The surface this antibody covers is a patch of helices and loops on a DUF2336 domain-containing protein from Hyphomicrobiales, where acidic side chains lie beside hydrophobic ones.

Target sequence: MAGRLPPDDAEMRAVYDGLIAAGVKPEPAPPPAPLVPASISDRQFAQVLALDDVVTKAEALAWAARGELPQTLKDALTEIPEAEGQRFGAEMMLSAATLYERSHPLVPMLGALLGYDAAALDDLWTRGAAL

Starting antibody Fv: VH: EVQLVESGGGLVQPGRSLRLSCAASGFPFGVGNMHWVRQVPGKGLEWVSGIRINGKSLGYVKSVKGRFTISRDNAKNSLYLQMNSLRAEDTALYYCVKLKLTDDFVPYLSSWGQGTLVTVSS VL: DIQMTQSPSTLSASVGDRVTITCRASQSIKDNLAWYQQKPGKAPKFLIYKASNLARGTPSRFSGSGDGTEFSLTISSLQPDDFATYYCLENNISSYTFGQGTKVEIK

Computed backbone of the complex, before any changes:
């Protein structure tokens, strides 16, 4: 691995070490704990919510295939305060976004309505990224 | 308008069981966490348990873990608390509580029922 | 487990007084602290969130401050409507920890 940058902290070092242990080269220490993924696809998000029984599998398929929002998400949108178009923005994102960034401001809002705190959202993204 | 009506409280002997219910109306019940919060008469508030929309428990306060079970029936717009092996220290007014968002999207315990009193005494 | 400790437990004051209630968390909670007001026979009322933000409808005489482990609620000029019990609360979506409460009484 020519030209690698020095790691800035132990977590970044652990990710680097895990890639090496997966056979890239050379063979180093045991694989590190996974970092929280920055994003998951719309399909991964729908699928992981179905695995958590937040939506039905049929609803998740319709949502991923055609952008048809599950009833749970339609109901959650009605609980978002309608100021500055945030409810409409959340509806547009849930209906049409192909990528969900963990850092997006609407993610913690939806998390609160679906019952996911920050740690649970990190776990949701980690599990979704593996799908 | 949000309405939460608790029921199922009463006087019971130590070691017995009670099941509390909370009937909800005025909002889509299948959205948002629901919580039980209790208050010993003349004393402070204590969070007891919460539940996700999918029926998964958010945990329990240490003193009730293993004895109390939170559940919900979204088809009946109802929240439940099964209380087993009751002790004198479980005597309290039990509130059903709904979470809401502030205008800048911070969650808070917003709508409270009137409470149902549980008295555990020999 | 996070513990929230309020002081004082009881505070006697007169209308017009400046009162300050403190809340200490056993470990850092950043700014994830709320204040609630409760009058006898009534449900708690949401007052302040994120340590210093006034909830809609909270009178401007209320202010909150703090970060990390030490927080305060100040009423700049106590009014008759302000005699109540005040609770601090570590505010997490999944669970909540209340302080033991501070009762503000007429002197």
């Amino acid at each position: 691995m020519a030209g690698r940058l020095p790691p800035d902290d132990a977590e970044m070092r652990a990710v680097y070490d895990g890639l090496i242990a997966a056979g890239v080269k050379p063979e180093p220490a045991p694989p590190p704990a996974p970092l929280v993924p920055a994003s998951i696809s719309d399909r991964q998000f729908a699928q992981v919510l179905a695995l958590d029984d937040v939506v039905t599998k049929a609803e998740a398929l319709a949502w991923a295939a055609r952008g048809e929002l599950p009833q749970t998400l339609k109901d959650a949108l009605t609980e978002i305060p309608e100021a500055e178009g945030q409810r409409f923005g959340a509806e547009m994102m849930l209906s049409a976004a192909t990528l969900y960034e963990r850092s997006h401001p609407l993610v913690p809002m939806l998390g609160a309505l679906l019952g996911y705190d920050a740690a649970a959202l990190d776990d949701l993204w980690t599990r979704g990224a593996a799908l | 308008e949000v309405q939460l009506v608790e029921s199922g409280g009463g006087l019971v002997q130590p070691g017995r069981s009670l099941r509390l219910s909370c009937a909800a109306s005025g909002f889509p019940f299948g959205v948002g966490n629901m919580h039980w919060v209790r208050q010993v008469p003349g004393k402070g508030l204590e969070w007891v348990s919460g539940i996700r929309i999918n029926g998964k428990s958010l945990g329990y306060v240490k003193s009730v873990k293993g004895r109390f079970t939170i559940s919900r029936d979204n088809a009946k717009n109802s929240l439940y608390l099964q209380m087993n092996s009751l002790r004198a220290e479980d005597t309290a007014l039990y509130y059903c509580v709904k979470l809401k968002l502030t205008d800048d999207f911070v969650p808070y315990l917003s709508s409270w029922g009137q409470g149902t009193l549980v008295t555990v005494s020999s | 487990d996070i513990q929230m400790t309020q002081s004082p437990s009881t505070l006697s004051a007169s209308v017009g007084d400046r009162v300050t209630i403190t809340c200490r968390a056993s470990q850092s909670i950043k700014d994830n602290l709320a204040w609630y007001q409760q009058k006898p026979g009534k449900a708690p009322k949401f007052l302040i969130y994120k340590a210093s933000n006034l909830a809609r409808g909270t009178p401007s005489r209320f202010s909150g401050s703090g970060d990390g482990t030490e927080f305060s609620l100040t009423i700049s000029s106590l009014q008759p409507d302000d005699f109540a019990t005040y609770y601090c609360l570590e505010n997490n979506i999944s669970s909540y920890t209340f302080g033991q409460g501070t009762k503000v009484e007429i002197k």

Antibody residues are marked HC (heavy chain) or LC (light chain) and numbered sequentially along each chain; unmarked residues belong to the target. Every structure and outcome here is a computer prediction, with nothing measured in a lab.

## Design 1: HC 28 and 32

What happens if CDR-H1 changes HC Pro28 to Ile and HC Gly32 to Ser? The proline rests against Asp75, and the glycine makes a backbone hydrogen bond with Leu113.

Computed binding rises sharply, making this the best design so far. HC Ile28 still meets Asp75. HC Ser32 has no lasting contact, but HC Asn33 now hydrogen-bonds to the backbone of Ala112 and Leu113. The pair may have resettled the loop, and both mutations carry forward.

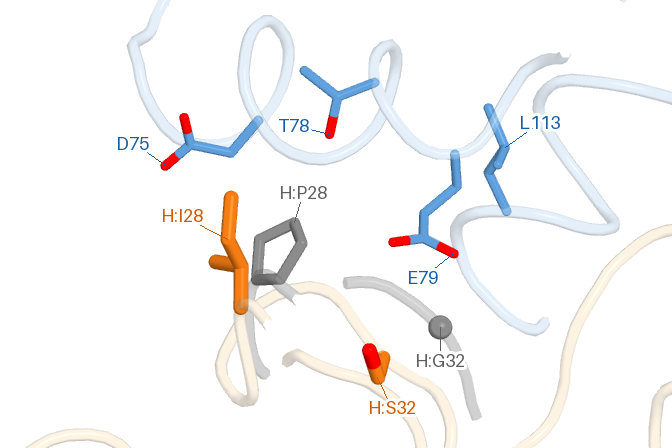
HC Pro28 to Ile and HC Gly32 to Ser near Asp75 and Leu113, with old side chains gray, new ones orange and target residues blue. Each close-up shows one of several predicted models, with close polar atoms joined by dashes; the discussion ignores those that don't recur across predictions.

## Design 2: HC 31, 33 and 105

How about HC Val31 to Phe, HC Asn33 to Leu and HC Phe105 to Asp? The valine touches Thr72, Asp75 and Ala76, and the asparagine holds those backbone bonds. The phenylalanine lies against Ile80, Pro81, Gln86 and Met109.

Computed binding plunges, and no reliable bound structure emerges. Leucine's side chain cannot hydrogen-bond, which is one possible cause among three.

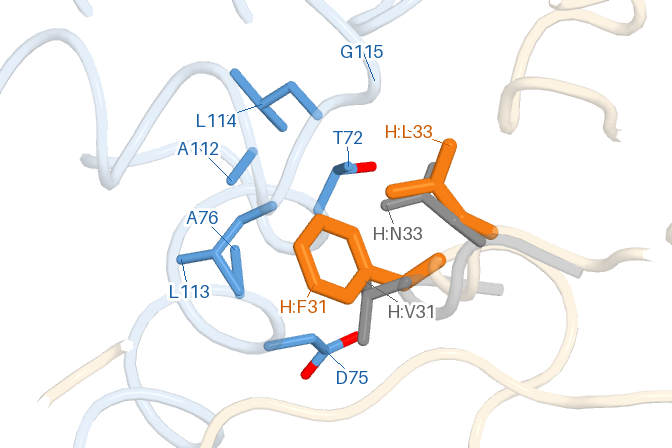
HC Val31 to Phe and HC Asn33 to Leu near Ala76, Ala112 and Leu113.

## Design 3: HC 31, 103 and 105

Next, what of HC Val31 to Ile, HC Asp103 to Phe and HC Phe105 to Asn? The aspartate only grazes Pro81, while the other two sit as just described.

The result is a steep fall in computed binding. HC Ile31 adds Glu79, HC Phe103 merely brushes the surface, and HC Asn105 keeps only Met109. A polar amide may suit this largely hydrophobic spot poorly.

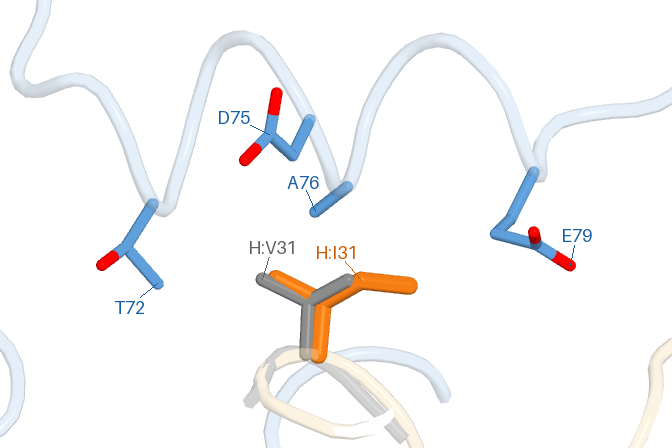
HC Val31 to Ile beside Thr72, Asp75, Ala76 and Glu79.

## Design 4: HC 53 and 105

What follows from HC Ile53 to Val with HC Phe105 to Glu? The isoleucine skims Val54, Thr72 and Leu114; the phenylalanine occupies its patch by Ile80 and Met109.

Computed binding goes far down, with no trustworthy placement of the antibody. As with aspartate, a charge in hydrophobic surroundings is a plausible culprit, though the valine may contribute.

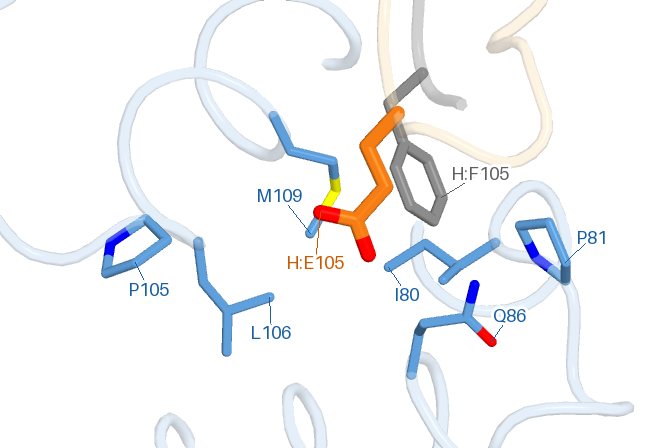
HC Phe105 to Glu near Ile80, Pro81, Gln86 and Met109.

## Design 5: HC 101 and 105

How does CDR-H3 take HC Leu101 to Phe and HC Phe105 to Tyr? The leucine contacts Ala112 and Leu113, next to the phenylalanine's patch.

Down goes computed binding, by a wide margin. HC Phe101 adds Met109, and HC Tyr105 trades Pro81 for Leu106, while LC Ser94 loses its hydrogen bond to Asp117. The extra bulk may shift the whole antibody.

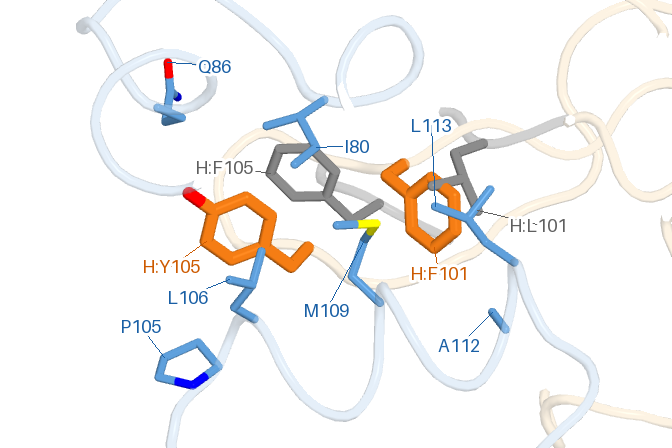
HC Leu101 to Phe and HC Phe105 to Tyr around Ile80, Met109 and Leu113.

## Design 6: HC 53 and 105

And HC Ile53 to Leu with HC Phe105 to Gly? Again, the isoleucine touches Val54, Thr72 and Leu114 lightly, and the ring leans on Ile80, Pro81, Gln86 and Met109.

Computed binding goes up, and both mutations join the best design so far. HC Leu53 settles against Val54 and Leu114. HC Gly105 hardly reaches Met109, but HC Leu101 picks up Ile80 and Pro81, and HC Pro107 meets Ala112. Glycine may free CDR-H3 to reseat, although the gain could come from either mutation.

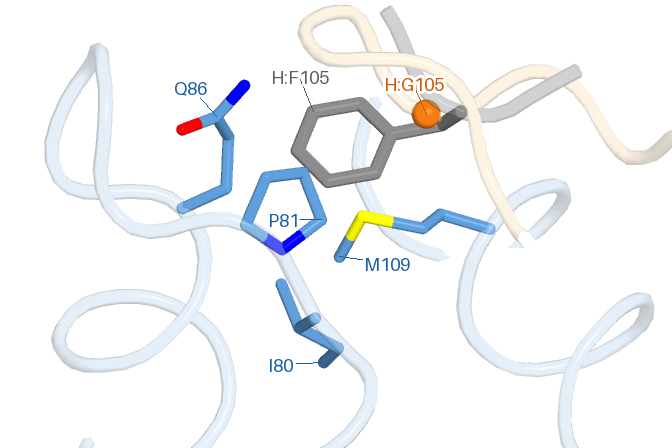
HC Phe105 to Gly beside Ile80, Pro81, Gln86 and Met109.

## Design 7: HC 52 and 105

What do HC Arg52 to Trp and HC Gly105 to Asn do? The arginine hydrogen-bonds to the Gly115 backbone and lies along Gly115 and Tyr116. The glycine is at the edge of Met109.

Computed binding drops heavily, leaving no dependable complex to inspect. Tryptophan probably cannot copy arginine's flexible reach, though asparagine could share the blame.

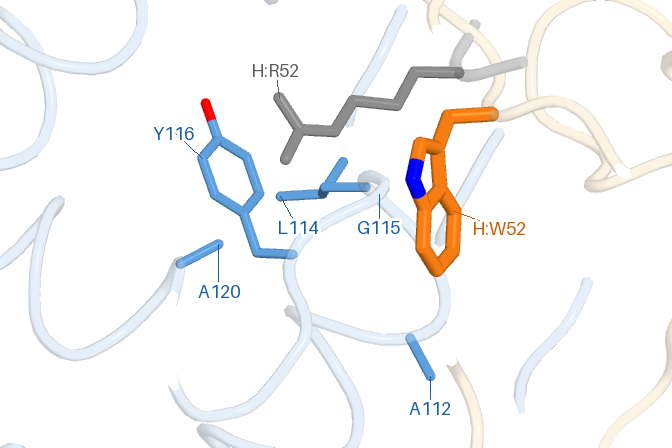
HC Arg52 to Trp near Gly115 and Tyr116.

## Design 8: HC 99, LC 30 and LC 96

What comes of HC Leu99 to Pro, LC Lys30 to Gly and LC Tyr96 to Met? Only the leucine reaches the target, brushing Ala112.

Computed binding climbs, so all three enter the best design so far. None of the new residues holds a steady contact, though HC Leu58 now rests on Gly115. The contacts explain little here; a change in loop shape is one possibility.

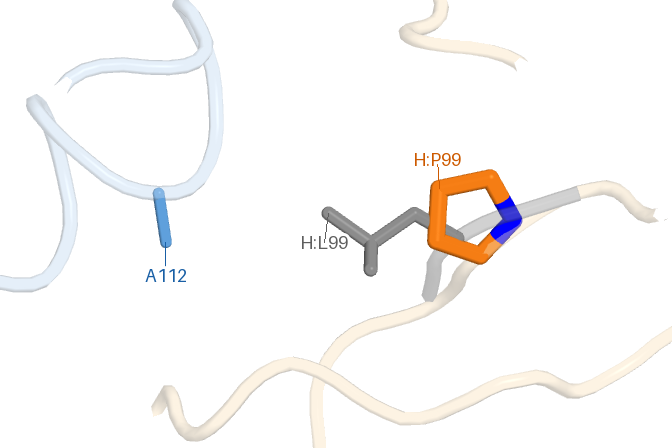
HC Leu99 to Pro near Ala112.

## Design 9: HC 31 and 107

Where do HC Val31 to Thr and HC Pro107 to Ile lead? The valine sits on Thr72, Asp75 and Ala76, and the proline on Ala112.

They lower computed binding. HC Thr31 keeps the same neighbours, while HC Ile107 only grazes Ala112. Losing proline's rigidity may loosen the loop, or threonine's hydroxyl may be costly to bury.

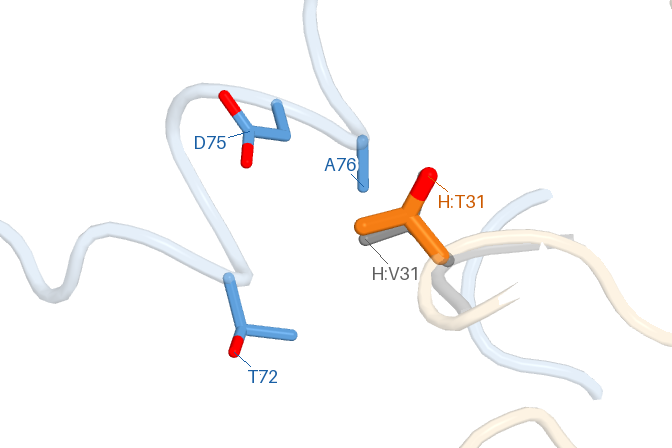
HC Val31 to Thr against Thr72, Asp75 and Ala76.

## Design 10: HC 33 and 102

What about HC Asn33 to Trp and HC Thr102 to Gln? The asparagine bonds to the backbone of Ala112 and Leu113, and the threonine skims Pro81.

A large loss of computed binding follows. HC Trp33 lies on Gly115 without either bond, HC Gln102 stays peripheral, and HC Asp103 ends up near the like-charged Glu84. Together with design 2, this suggests the small amide matters.

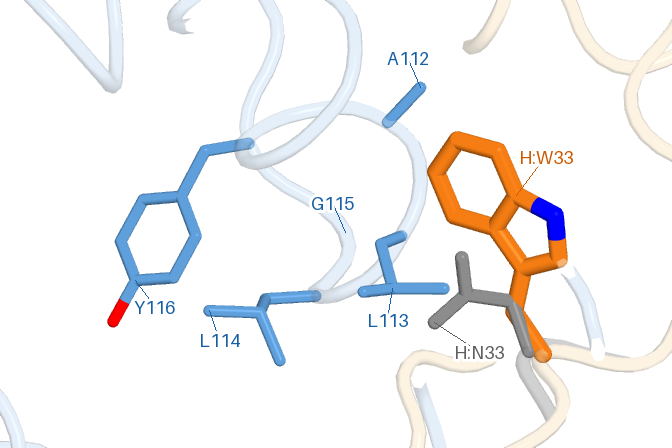
HC Asn33 to Trp near Ala112, Leu113 and Gly115.

## Design 11: HC 52 and LC 94

How do HC Arg52 to Tyr and LC Ser94 to Glu fare? The old residues hydrogen-bond to the Gly115 backbone and to Asp117, respectively.

Computed binding sinks a long way. HC Tyr52 touches Gly115 without bonding, and LC Glu94 puts a negative charge beside Asp117. HC Asn33 and HC Asn54 each lose a backbone bond too. Repulsion and lost anchoring probably combine.

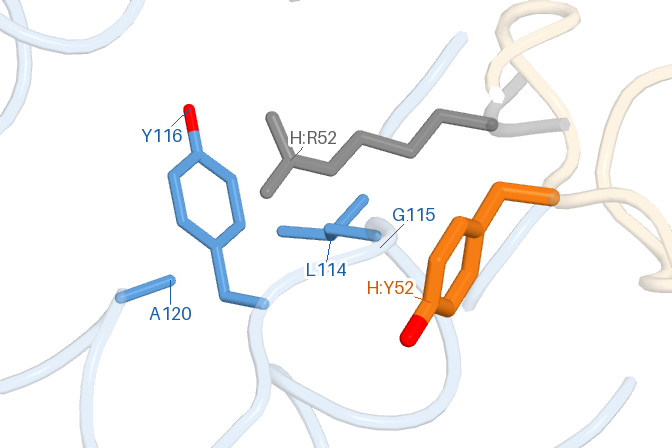
HC Arg52 to Tyr beside Gly115 and Tyr116.

## Design 12: HC 52 and 105

What if the mutations are HC Arg52 to Ile and HC Gly105 to Tyr? The arginine engages Gly115 and Tyr116, while the glycine scarcely meets Met109 and Ala112.

Computed binding falls hard. HC Tyr105 covers Ile80, Pro81 and Met109 and bonds to Gln86, but HC Leu101 loses Ile80. HC Ile52 contacts only Leu114. The missing arginine bond may outweigh whatever the ring adds.

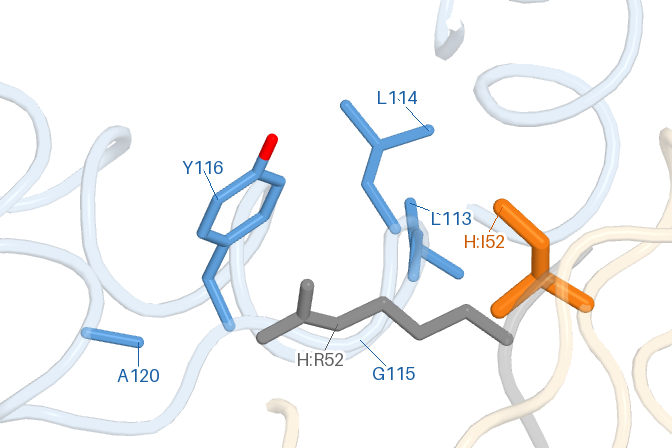
HC Arg52 to Ile near Leu114, Gly115 and Tyr116.

## Design 13: HC 28, HC 54 and LC 93

What is the effect of HC Ile28 to Val, HC Asn54 to Leu and LC Ile93 to Glu? In order, the old residues touch Asp75, bond to the Asp52 backbone, and cover Ala112, Gly115 and Asp117.

Computed binding ends up much lower. HC Val28 loses Asp75, HC Leu54 swaps its bond for contact with Asp53 and Val54, and LC Glu93 retains only Ala112. Any of these losses could matter, despite a new bond from LC Asn92 to Asp117.

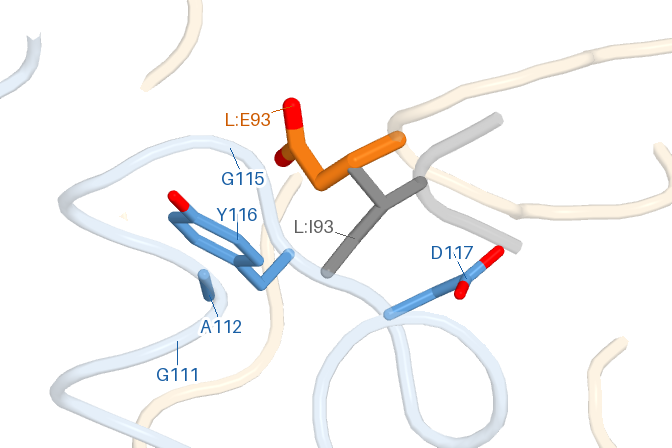
LC Ile93 to Glu near Ala112, Gly115 and Asp117.

## Design 14: HC 28 and 104

How does the interface respond to HC Ile28 to Leu and HC Asp104 to Glu? The isoleucine meets Asp75, and the aspartate sits near the like-charged Glu84.

Computed binding holds about level, so neither is adopted. HC Leu28 keeps Asp75, and HC Glu104 has no lasting contact. Both positions seem to tolerate these close substitutes.

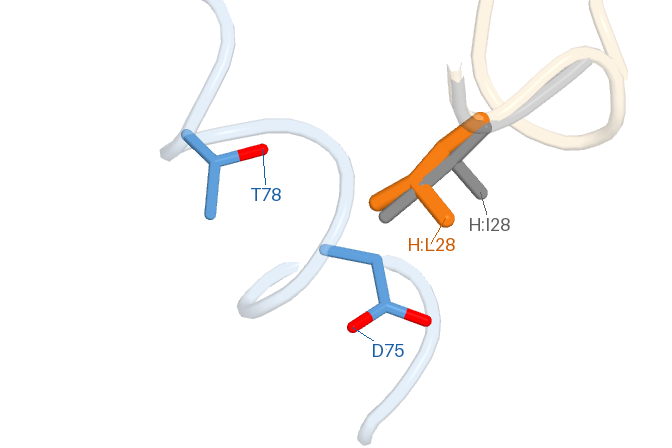
HC Ile28 to Leu beside Asp75 and Thr78.

## Design 15: HC 58 and LC 94

What happens with HC Leu58 to Trp and LC Ser94 to Arg? The leucine rests on Gly115, and the serine bonds to Asp117.

Computed binding goes down. HC Trp58 gains a bond to the Gly115 backbone and LC Arg94 forms a salt bridge with Asp117, yet HC Leu101 loses Ile80. The larger side chains may nudge CDR-H3 out of place.

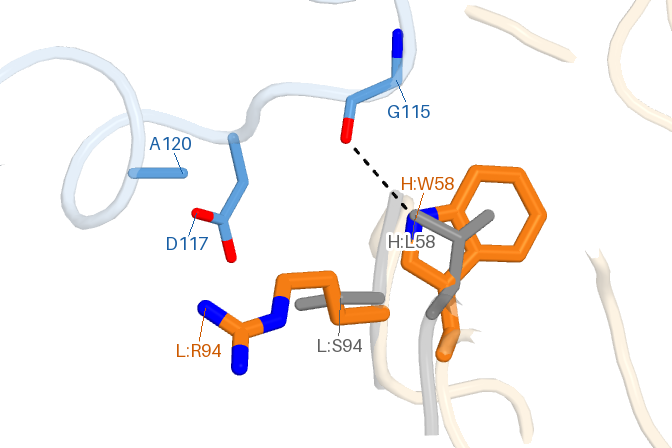
HC Leu58 to Trp and LC Ser94 to Arg near Gly115 and Asp117.

## What the target wants

Design 8 is best overall, with a confidently modelled interface and far better computed binding than the start. It combines the mutations of designs 1, 6 and 8.

Its sequence: VH: EVQLVESGGGLVQPGRSLRLSCAASGFIFGVSNMHWVRQVPGKGLEWVSGIRLNGKSLGYVKSVKGRFTISRDNAKNSLYLQMNSLRAEDTALYYCVKPKLTDDGVPYLSSWGQGTLVTVSS VL: DIQMTQSPSTLSASVGDRVTITCRASQSIGDNLAWYQQKPGKAPKFLIYKASNLARGTPSRFSGSGDGTEFSLTISSLQPDDFATYYCLENNISSMTFGQGTKVEIK

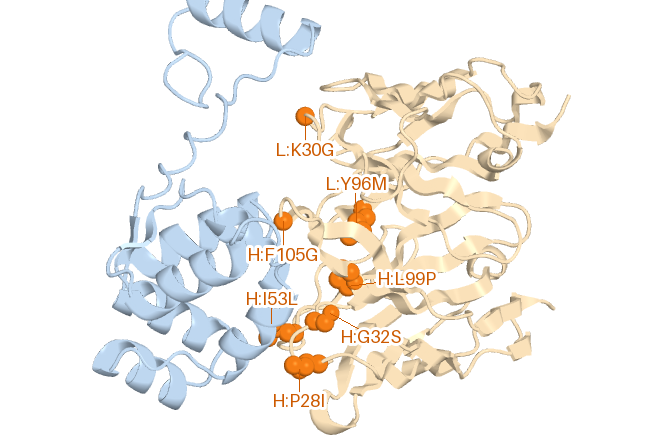
The final complex, with the target pale blue, the antibody pale orange and changed side chains as orange spheres.

Mutations always came in groups, so preferences at single positions are inferences. The predictions favor polar side chains that grip the target's backbone: HC Asn33 at Ala112 and Leu113, HC Arg52 at Gly115, and HC Asn54 at Asp52. LC Ser94 bonds to Asp117, and HC Lys98 pairs with Glu79, though that lysine was never varied.

Around these anchors they favor modest hydrophobic residues: isoleucine or leucine at HC 28, HC Val31, HC Leu53, HC Leu58, HC Leu101, HC Pro107 and LC Ile93. Glycine at HC 105 appears to leave room for HC Leu101 on Ile80 and Pro81.

They disfavor replacing the backbone anchors with hydrophobic or aromatic residues, placing acids at HC 105 or beside Asp117, and adding bulk just to make more contacts.